# Changing the loops of a nanobody against a nucleotidyltransferase

The target was a nucleotidyltransferase from Candidatus Beckwithbacteria, possibly a single domain of it: MPSLSKKLKMQKAKLLYVDLEKASQRLKEICAARFTVANRDATIKRFEFTFEVAWKLIKTLVELSGRKTASPRSSIRVAADIGLLDNPEKWLKFLETRNITVHIYKEEMIKEVYPTAKKFPRFVEQLLIKTKPHLDS

The starting nanobody, numbered sequentially along its chain, was: EVQLVESGGGLVQPGGSLRLSCAASGFDIEYFYMSWVRQAPGKGLEWVSYISSGEGKTNYADSVKGRFTISRDNSKNTLYLQMNSLRAEDTASYYCARSYSASSPYNVWGQGTLVTVSS

Structure prediction before any mutation:
């Protein structure tokens, strides 16, 4: 039987999954909209939030599998190893891009971040598909 | 304004072929699931096919597998349904529709295009 602590962590994972679904929808909406500077900035902000929720889901499921990780980087690598995501190198690039968004100071940084953010919805969708079976146990 | 407009319907003989188009405006179709749904005269809605957001993975109802092919051209923002080996039971109004996922409700619909398969 799973412990009470494991039951509570599974409930957290289920809530994070729902949050990630909603974040993914909002990111898709802004990515699909006509380009404006306002829509670009919203895309970057929604990318930041969506990535934060995604890595928390990843971390929670990695912990439920009995693995411990100390960083988003190690969480992504373990997640790939246990089949929660494909292309860990792409996910590591999204992590680096998210870290850049915290300290955007120049237009050249925005020009690199924005195209990468627009590619993220596809990877979130794959994560949702691959993680869903783990939430039914 | 977000809009889907179907075209390409018409009268065709059994065994014939037809290609439907669905032109999207106001949003980029690559970010959404895009589906074809049909309604035979006097009947309910029947899902036909979808193409997924991003990678463009496809899925088909058993009744059309091997005969119909869904595709899209992101540069033209257009969804297609190639219909081969048409049968009388394929007679219906064909709609394109948009959703966030395979299991999500449709949130944008076209007006439909009529396909009649008759001798």
């Amino acid at each position: 039987m799973p412990s009470l602590s494991k039951k509570l962590k599974m409930q957290k994972a289920k809530l994070l999954y729902v949050d990630l679904e909603k974040a993914s929808q909002r990111l898709k909406e802004i990515c699909a909209a006509r380009f404006t500077v306002a829509n670009r900035d919203a895309t970057i902000k929604r990318f930041e939030f969506t990535f934060e929720v995604a890595w928390k889901l990843i971390k929670t499921l990695v912990e439920l599998s009995g693995r411990k990780t100390a960083s988003p980087r190690s969480s992504i690598r373990v997640a790939a190893d246990i089949g929660l995501l494909d292309n860990p190198e792409k996910w590591l690039k999204f992590l680096e891009t998210r870290n850049i968004t915290v300290h955007i100071y120049k237009e050249e940084m925005i020009k690199e971040v924005y195209p990468t953010a627009k590619k993220f919805p596809r990877f979130v969708e794959q994560l949702l598909i691959k993680t869903k079976p783990h939430l039914d146990s | 304004e977000v809009q889907l407009v179907e075209s390409g319907g018409g009268l065709v003989q059994p065994g014939g072929s037809l290609r439907l188009s669905c032109a999207a405006s106001g949003f980029d179709i690559e970010y959404f699931y895009m589906s074809w749904v049909r309604q035979a005269p006097g009947k309910g809605l029947e899902w036909v096919s979808y193409i997924s957001s991003g990678e463009g993975k496809t899925n088909y109802a058993d009744s059309v597998k091997g005969r119909f092919t869904i595709s899209r051209d992101n540069s033209k923002n257009t969804l297609y349904l190639q219909m081969n080996s048409l049968r009388a039971e394929d007679t219906a109004s064909y709609y394109c529709a948009r959703s966030y996922s395979a299991s999500s409700p449709y949130n944008v619909w076209g007006q439909g295009t009529l396909v009649t398969v008759s001798s």

All structures and binding outcomes here were computed from modelled complexes, not measured.

1. The first variant changed aspartate 28 to serine, tyrosine 31 to valine and tyrosine 33 to glutamate. In the starting design, the initial reference, Asp28 shared a backbone hydrogen bond with target Ala32, and Tyr33 hydrogen-bonded to target Glu125. Tyr31 lay against target Cys31, Ala32 and Pro121 and hydrogen-bonded to the backbone of Lys118. The variant was predicted to bind far worse. It had no reliable pose, perhaps because valine could not span the surface that tyrosine covered.

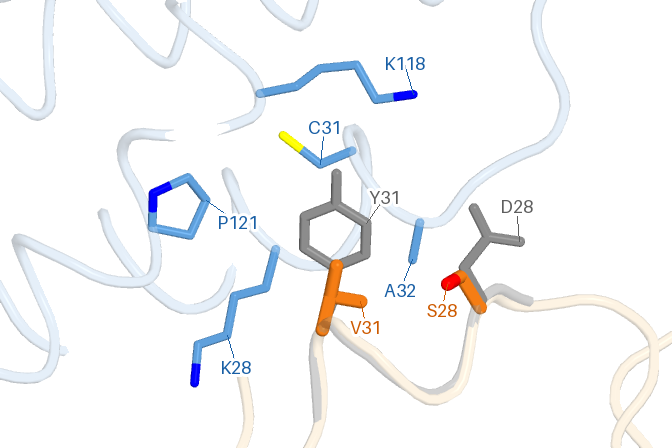
Tyrosine 31 to valine and aspartate 28 to serine are overlaid on the reference pose near target Cys31 and Ala32 (old side chains gray, new orange, target blue). Here and below, any dashes link polar atoms that lie close in one sampled model; the description keeps to bonds found in a majority of the models.

2. Phenylalanine 27 was changed to leucine, tyrosine 31 to isoleucine and glycine 54 to alanine. Unlike the closely packed Tyr31, Phe27 in CDR1 only grazed target Ala32, and Gly54 in CDR2 grazed target Arg122. This variant came out far behind in the prediction. Its placement was uncertain, but isoleucine's lack of a ring and hydroxyl may have mattered.

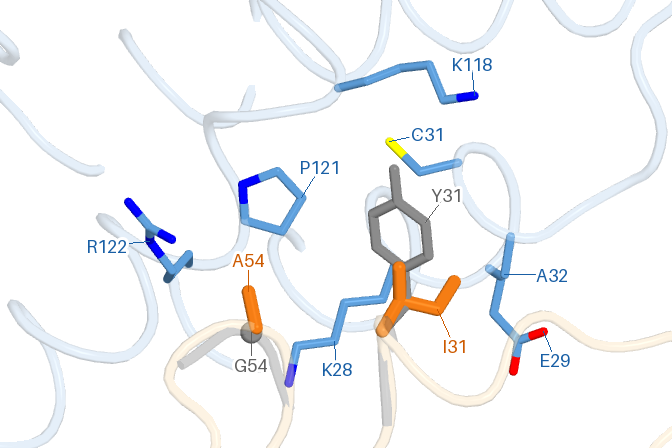
Tyrosine 31 to isoleucine and glycine 54 to alanine are overlaid near target Cys31 and Arg122.

3. The next changes were tyrosine 31 to valine, phenylalanine 32 to lysine and glutamate 55 to tyrosine. Phe32, like Tyr31, touched target Ala32, while Glu55 rested against target Arg122 and hydrogen-bonded to Gln126. The modelled interaction became much weaker, with no settled pose. Removing two adjacent rings plausibly cost CDR1 much of its packing surface.

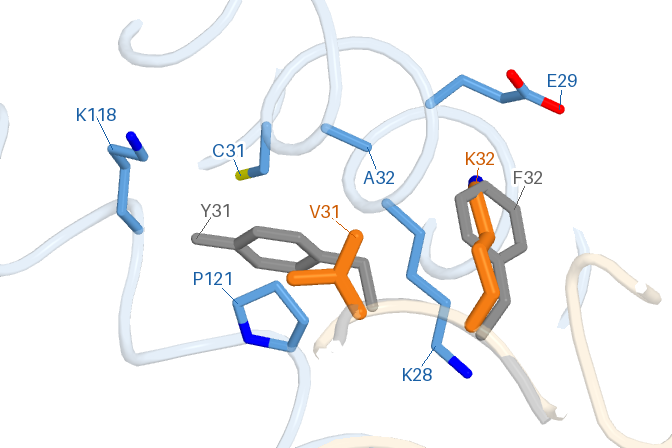
Tyrosine 31 to valine and phenylalanine 32 to lysine are overlaid near target Ala32 and Pro121.

4. This variant changed phenylalanine 27 to tryptophan, tyrosine 31 to leucine and tyrosine 33 to leucine. The first two had met target Ala32, and the third target Glu125. By the model, binding was far less likely, and no dependable complex emerged. Leucine, although hydrophobic, could supply neither tyrosine's side-chain hydrogen bond.

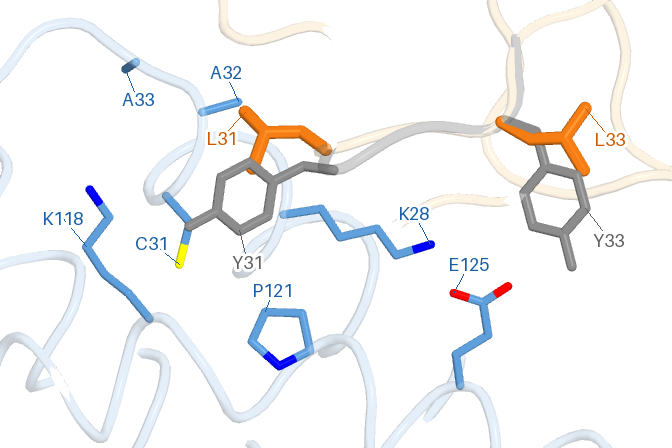
Tyrosines 31 and 33, each changed to leucine, are overlaid near target Pro121 and Glu125.

5. Phenylalanine 27 was changed to valine, glutamate 55 to tyrosine and arginine 98 to tyrosine. Phe27 brushed target Ala32, Glu55 bonded to target Gln126, and Arg98 in CDR3 had no consistent partner. Predicted binding fell sharply even with Tyr31 intact. Without a trustworthy pose, the cause remained unclear.

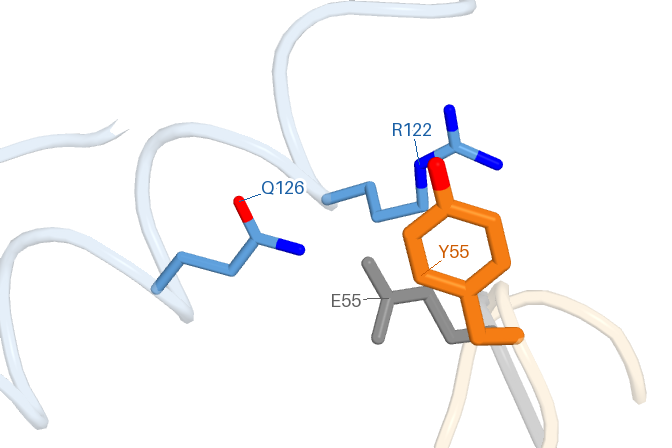
Glutamate 55 to tyrosine is overlaid near target Arg122 and Gln126.

6. Aspartate 28 to tyrosine and phenylalanine 32 to arginine altered two neighbours of target Ala32, while glycine 54 to aspartate altered a light contact with target Arg122. The variant was much less likely to bind, by the model, and could not be placed reliably. A charged arginine may have been a poor partner for alanine's methyl group.

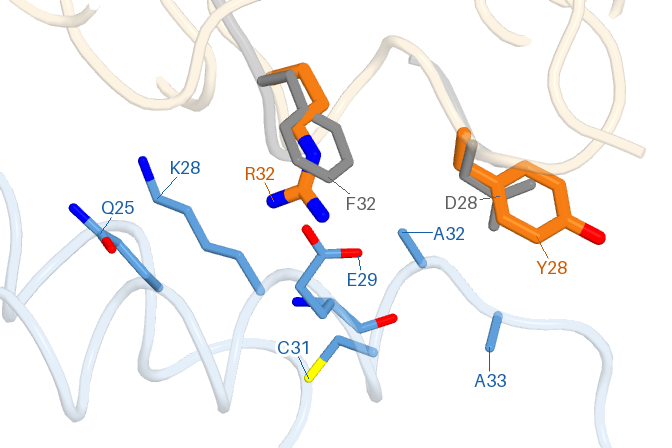
Phenylalanine 32 to arginine and aspartate 28 to tyrosine are overlaid near target Glu29 and Ala32.

7. Tyrosine 31 to valine and tyrosine 33 to valine, facing target Pro121 and Glu125 respectively, accompanied tyrosine 100 to asparagine. Tyr100 in CDR3 lay against target Gln25 and Glu29, hydrogen-bonded to Glu29, and used its backbone to bond to Lys28. The prediction put this variant far behind. No clear pose remained, probably because both CDR1 and CDR3 lost aromatic contacts.

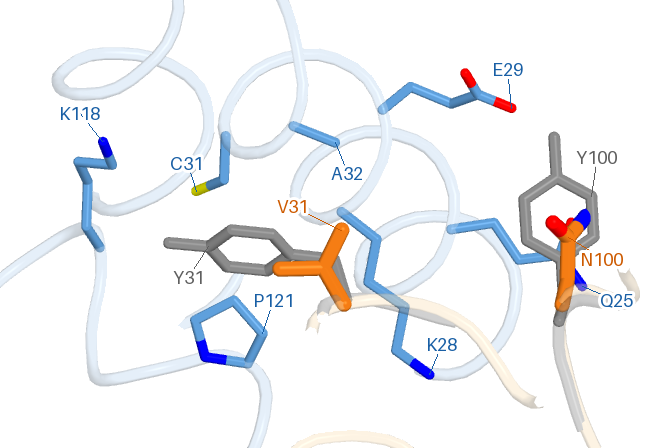
Tyrosine 31 to valine and tyrosine 100 to asparagine are overlaid near target Glu29 and Cys31.

8. The changes were aspartate 28 to serine, tyrosine 33 to isoleucine and tyrosine 100 to arginine, at contacts with target Ala32, Glu125 and Glu29 respectively. Binding was predicted to be far worse, and the pose was unresolved. Arginine could in principle pair with target Glu29, but any such attraction apparently failed to offset the losses.

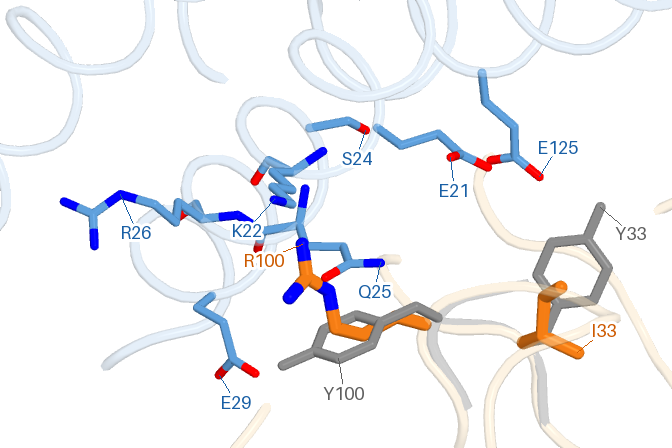
Tyrosine 100 to arginine and tyrosine 33 to isoleucine are overlaid near target Gln25, Glu29 and Glu125.

9. Glycine 54 was changed to phenylalanine, glutamate 55 to aspartate and tyrosine 106 to phenylalanine. Gly54 had skimmed target Arg122, Glu55 had engaged Arg122 and Gln126, and Tyr106 had no lasting contact. The variant came out far ahead in the prediction and became the reference. Phe54 settled against target Pro121 and Arg122, and binder Tyr31 gained a backbone hydrogen bond to target Lys28. Asp55 kept only a glancing contact with target Arg122, and binder Tyr33 let go of target Glu125. The new ring, covering proline and probably arginine's hydrocarbon stem, was the likeliest source of the gain, though it was not tested alone.

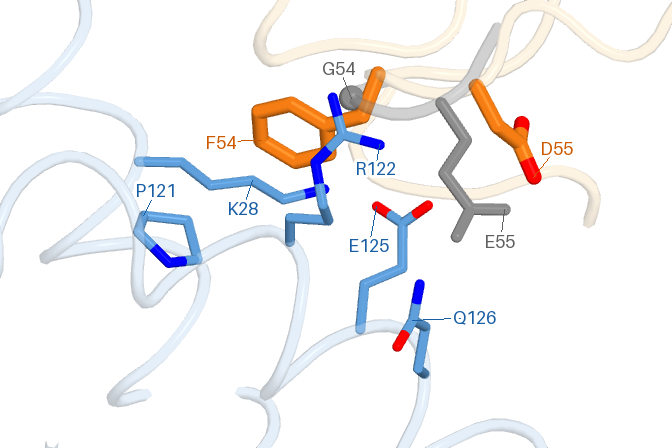
Glycine 54 to phenylalanine and glutamate 55 to aspartate are shown with target Pro121, Arg122 and Gln126.

10. From the new reference, aspartate 28 was changed to valine, phenylalanine 54 to tryptophan and tyrosine 100 to asparagine. Their target partners included Ala32, Pro121 and Glu29 respectively. The modelled interaction weakened greatly, leaving no reliable pose. Losing the Tyr100 ring may have been enough, so tryptophan could not be judged separately.

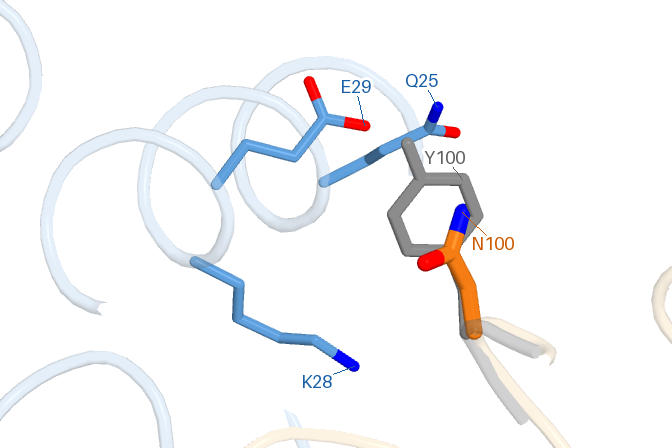
Tyrosine 100 to asparagine is shown with target Gln25, Lys28 and Glu29.

11. This variant changed aspartate 28 to glutamate, tyrosine 31 to leucine and phenylalanine 54 to methionine. Asp28 adjoined target Ala32, and both rings touched target Pro121. It was predicted to bind much worse. Its pose was uncertain, but nonaromatic side chains may have covered the proline less well.

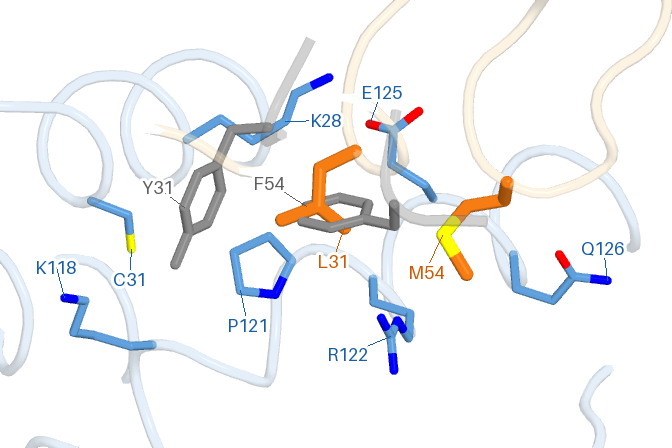
Tyrosine 31 to leucine and phenylalanine 54 to methionine are shown with target Pro121 and Arg122.

12. Glutamate 30 was changed to aspartate, aspartate 55 to glutamate and phenylalanine 106 to proline. Of these, only Asp55 had even a marginal steady contact, with target Arg122. The variant was predicted to bind better and became the reference. Asp30 formed a salt bridge with target Arg122, Glu55 brushed target Gln126, and binder Phe54 extended its packing to target Glu125. The shorter acid at position 30 may have positioned its charge better, although Pro106, with no stable contact, could have helped by stiffening CDR3.

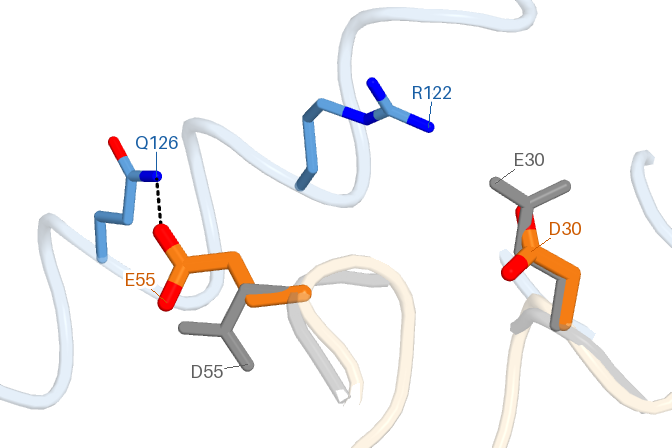
Aspartate 55 to glutamate and glutamate 30 to aspartate are shown with target Arg122 and Gln126.

13. In CDR3, tyrosine 100 was changed to leucine, serine 101 to glycine and alanine 102 to leucine. Only Tyr100 had steadily engaged the target, at Gln25, Lys28 and Glu29. The variant fell far behind in the prediction. Leu100 kept the packing and backbone bond but lost the hydrogen bond to target Glu29. Other contacts of the current reference also vanished: binder Arg98's salt bridge to target Glu29, and binder Phe32's packing against target Lys28 and Glu29. Tyrosine's hydroxyl may have organized this cluster, or the neighbouring changes may have reshaped the loop.

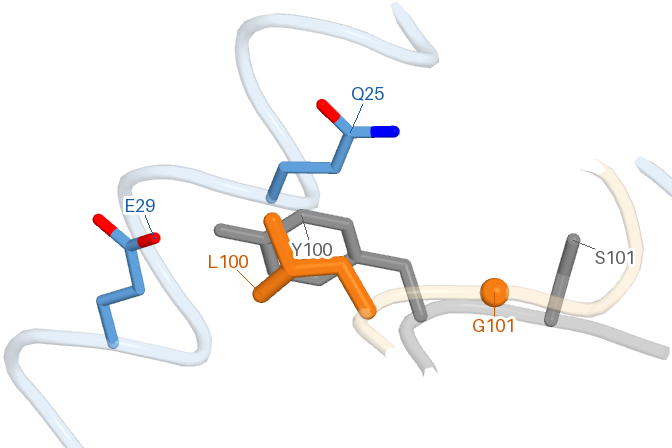
Tyrosine 100 to leucine and serine 101 to glycine are shown with target Gln25 and Glu29.

14. The next variant changed glycine 26 to leucine, phenylalanine 32 to arginine and tyrosine 100 to phenylalanine. Gly26 just reached target Ala32 and Ala33, while both rings lay against target Glu29. The model made binding far less likely and gave no firm pose. Removing one ring and the other's hydroxyl plausibly disrupted the contacts around that glutamate.

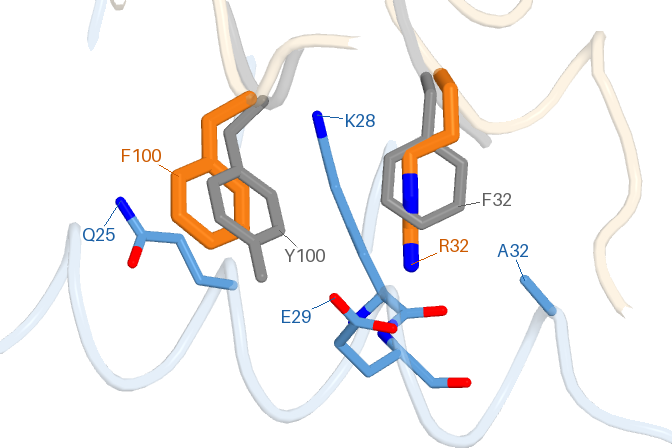
Tyrosine 100 to phenylalanine and phenylalanine 32 to arginine are overlaid near target Lys28 and Glu29.

15. Tyrosine 31 was changed to glutamine, arginine 98 to tyrosine and tyrosine 100 to phenylalanine. Tyr31 covered target Cys31, Ala32 and Pro121, and the other two bonded to target Glu29. The modelled interaction grew far weaker, with no convincing pose. Depriving that carboxylate of both polar partners was a likely contributor.

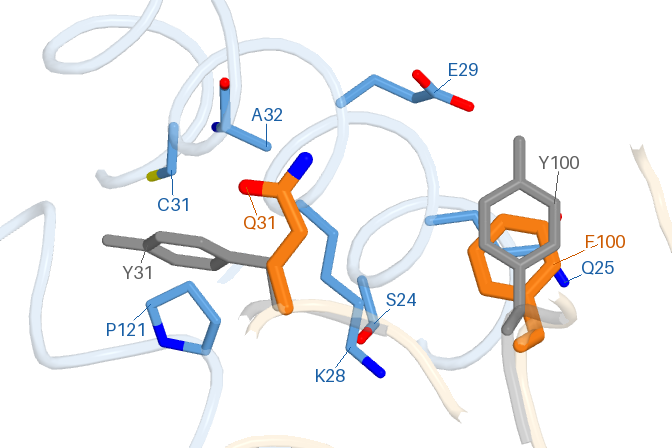
Tyrosine 100 to phenylalanine and tyrosine 31 to glutamine are overlaid near target Glu29 and Cys31.

16. Within CDR1, aspartate 30 was changed to glutamate, tyrosine 31 to valine and phenylalanine 32 to glutamine. Asp30 paired with target Arg122, and both rings met target Ala32. Predicted binding was much worse and the placement unreliable. Since earlier references had accommodated Glu30, the lost rings seemed the larger cause.

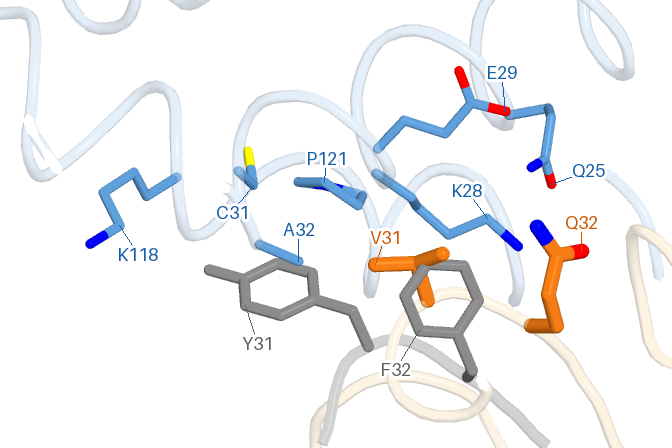
Tyrosine 31 to valine and phenylalanine 32 to glutamine are shown with target Glu29, Ala32 and Pro121.

17. Tyrosine 31 was changed to alanine, phenylalanine 54 to tyrosine and glutamate 55 to aspartate. The two rings shared target Pro121, and Glu55 grazed target Gln126. This variant was far less likely to bind, by the model, and had no dependable pose. Truncating Tyr31 could explain this, leaving the effect of a hydroxyl at position 54 unknown.

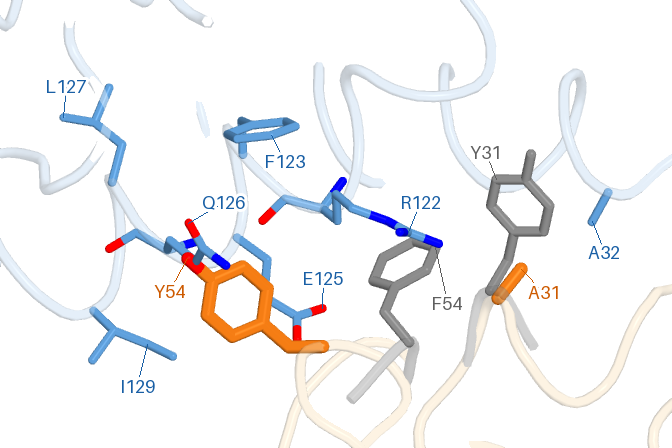
Phenylalanine 54 to tyrosine and tyrosine 31 to alanine are overlaid near target Ala32, Arg122 and Glu125.

The best design was variant 12, predicted to bind far better than the start. Its net changes were glutamate 30 to aspartate, glycine 54 to phenylalanine and tyrosine 106 to proline: EVQLVESGGGLVQPGGSLRLSCAASGFDIDYFYMSWVRQAPGKGLEWVSYISSFEGKTNYADSVKGRFTISRDNSKNTLYLQMNSLRAEDTASYYCARSYSASSPPNVWGQGTLVTVSS

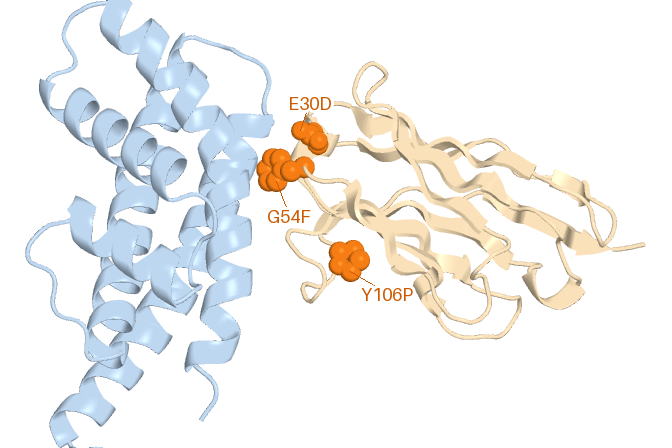
The final complex shows the target in pale blue and the binder in pale orange, with side chains that differ from the start as orange spheres.

The predictions favored a binder that covered two helical stretches of the target with aromatic rings, supported by polar bonds. On one stretch, binder Phe32 and Tyr100 packed around target Glu29, which also received tyrosine's hydrogen bond and a salt bridge from binder Arg98, while the Asp28 backbone held target Ala32. On the other, binder Phe54 covered target Pro121, Arg122 and Glu125, the short acid Asp30 paired with target Arg122, and Ser53 hydrogen-bonded to target Glu125. Binder Tyr31 bridged the two stretches.

The predictions disfavored every variant with a nonaromatic residue at binder position 31, a charged or polar one at 32, or a replacement for Asp28, Arg98 or Tyr100, even phenylalanine for the last. Because changes always came in groups, these preferences remained inferences about individual positions.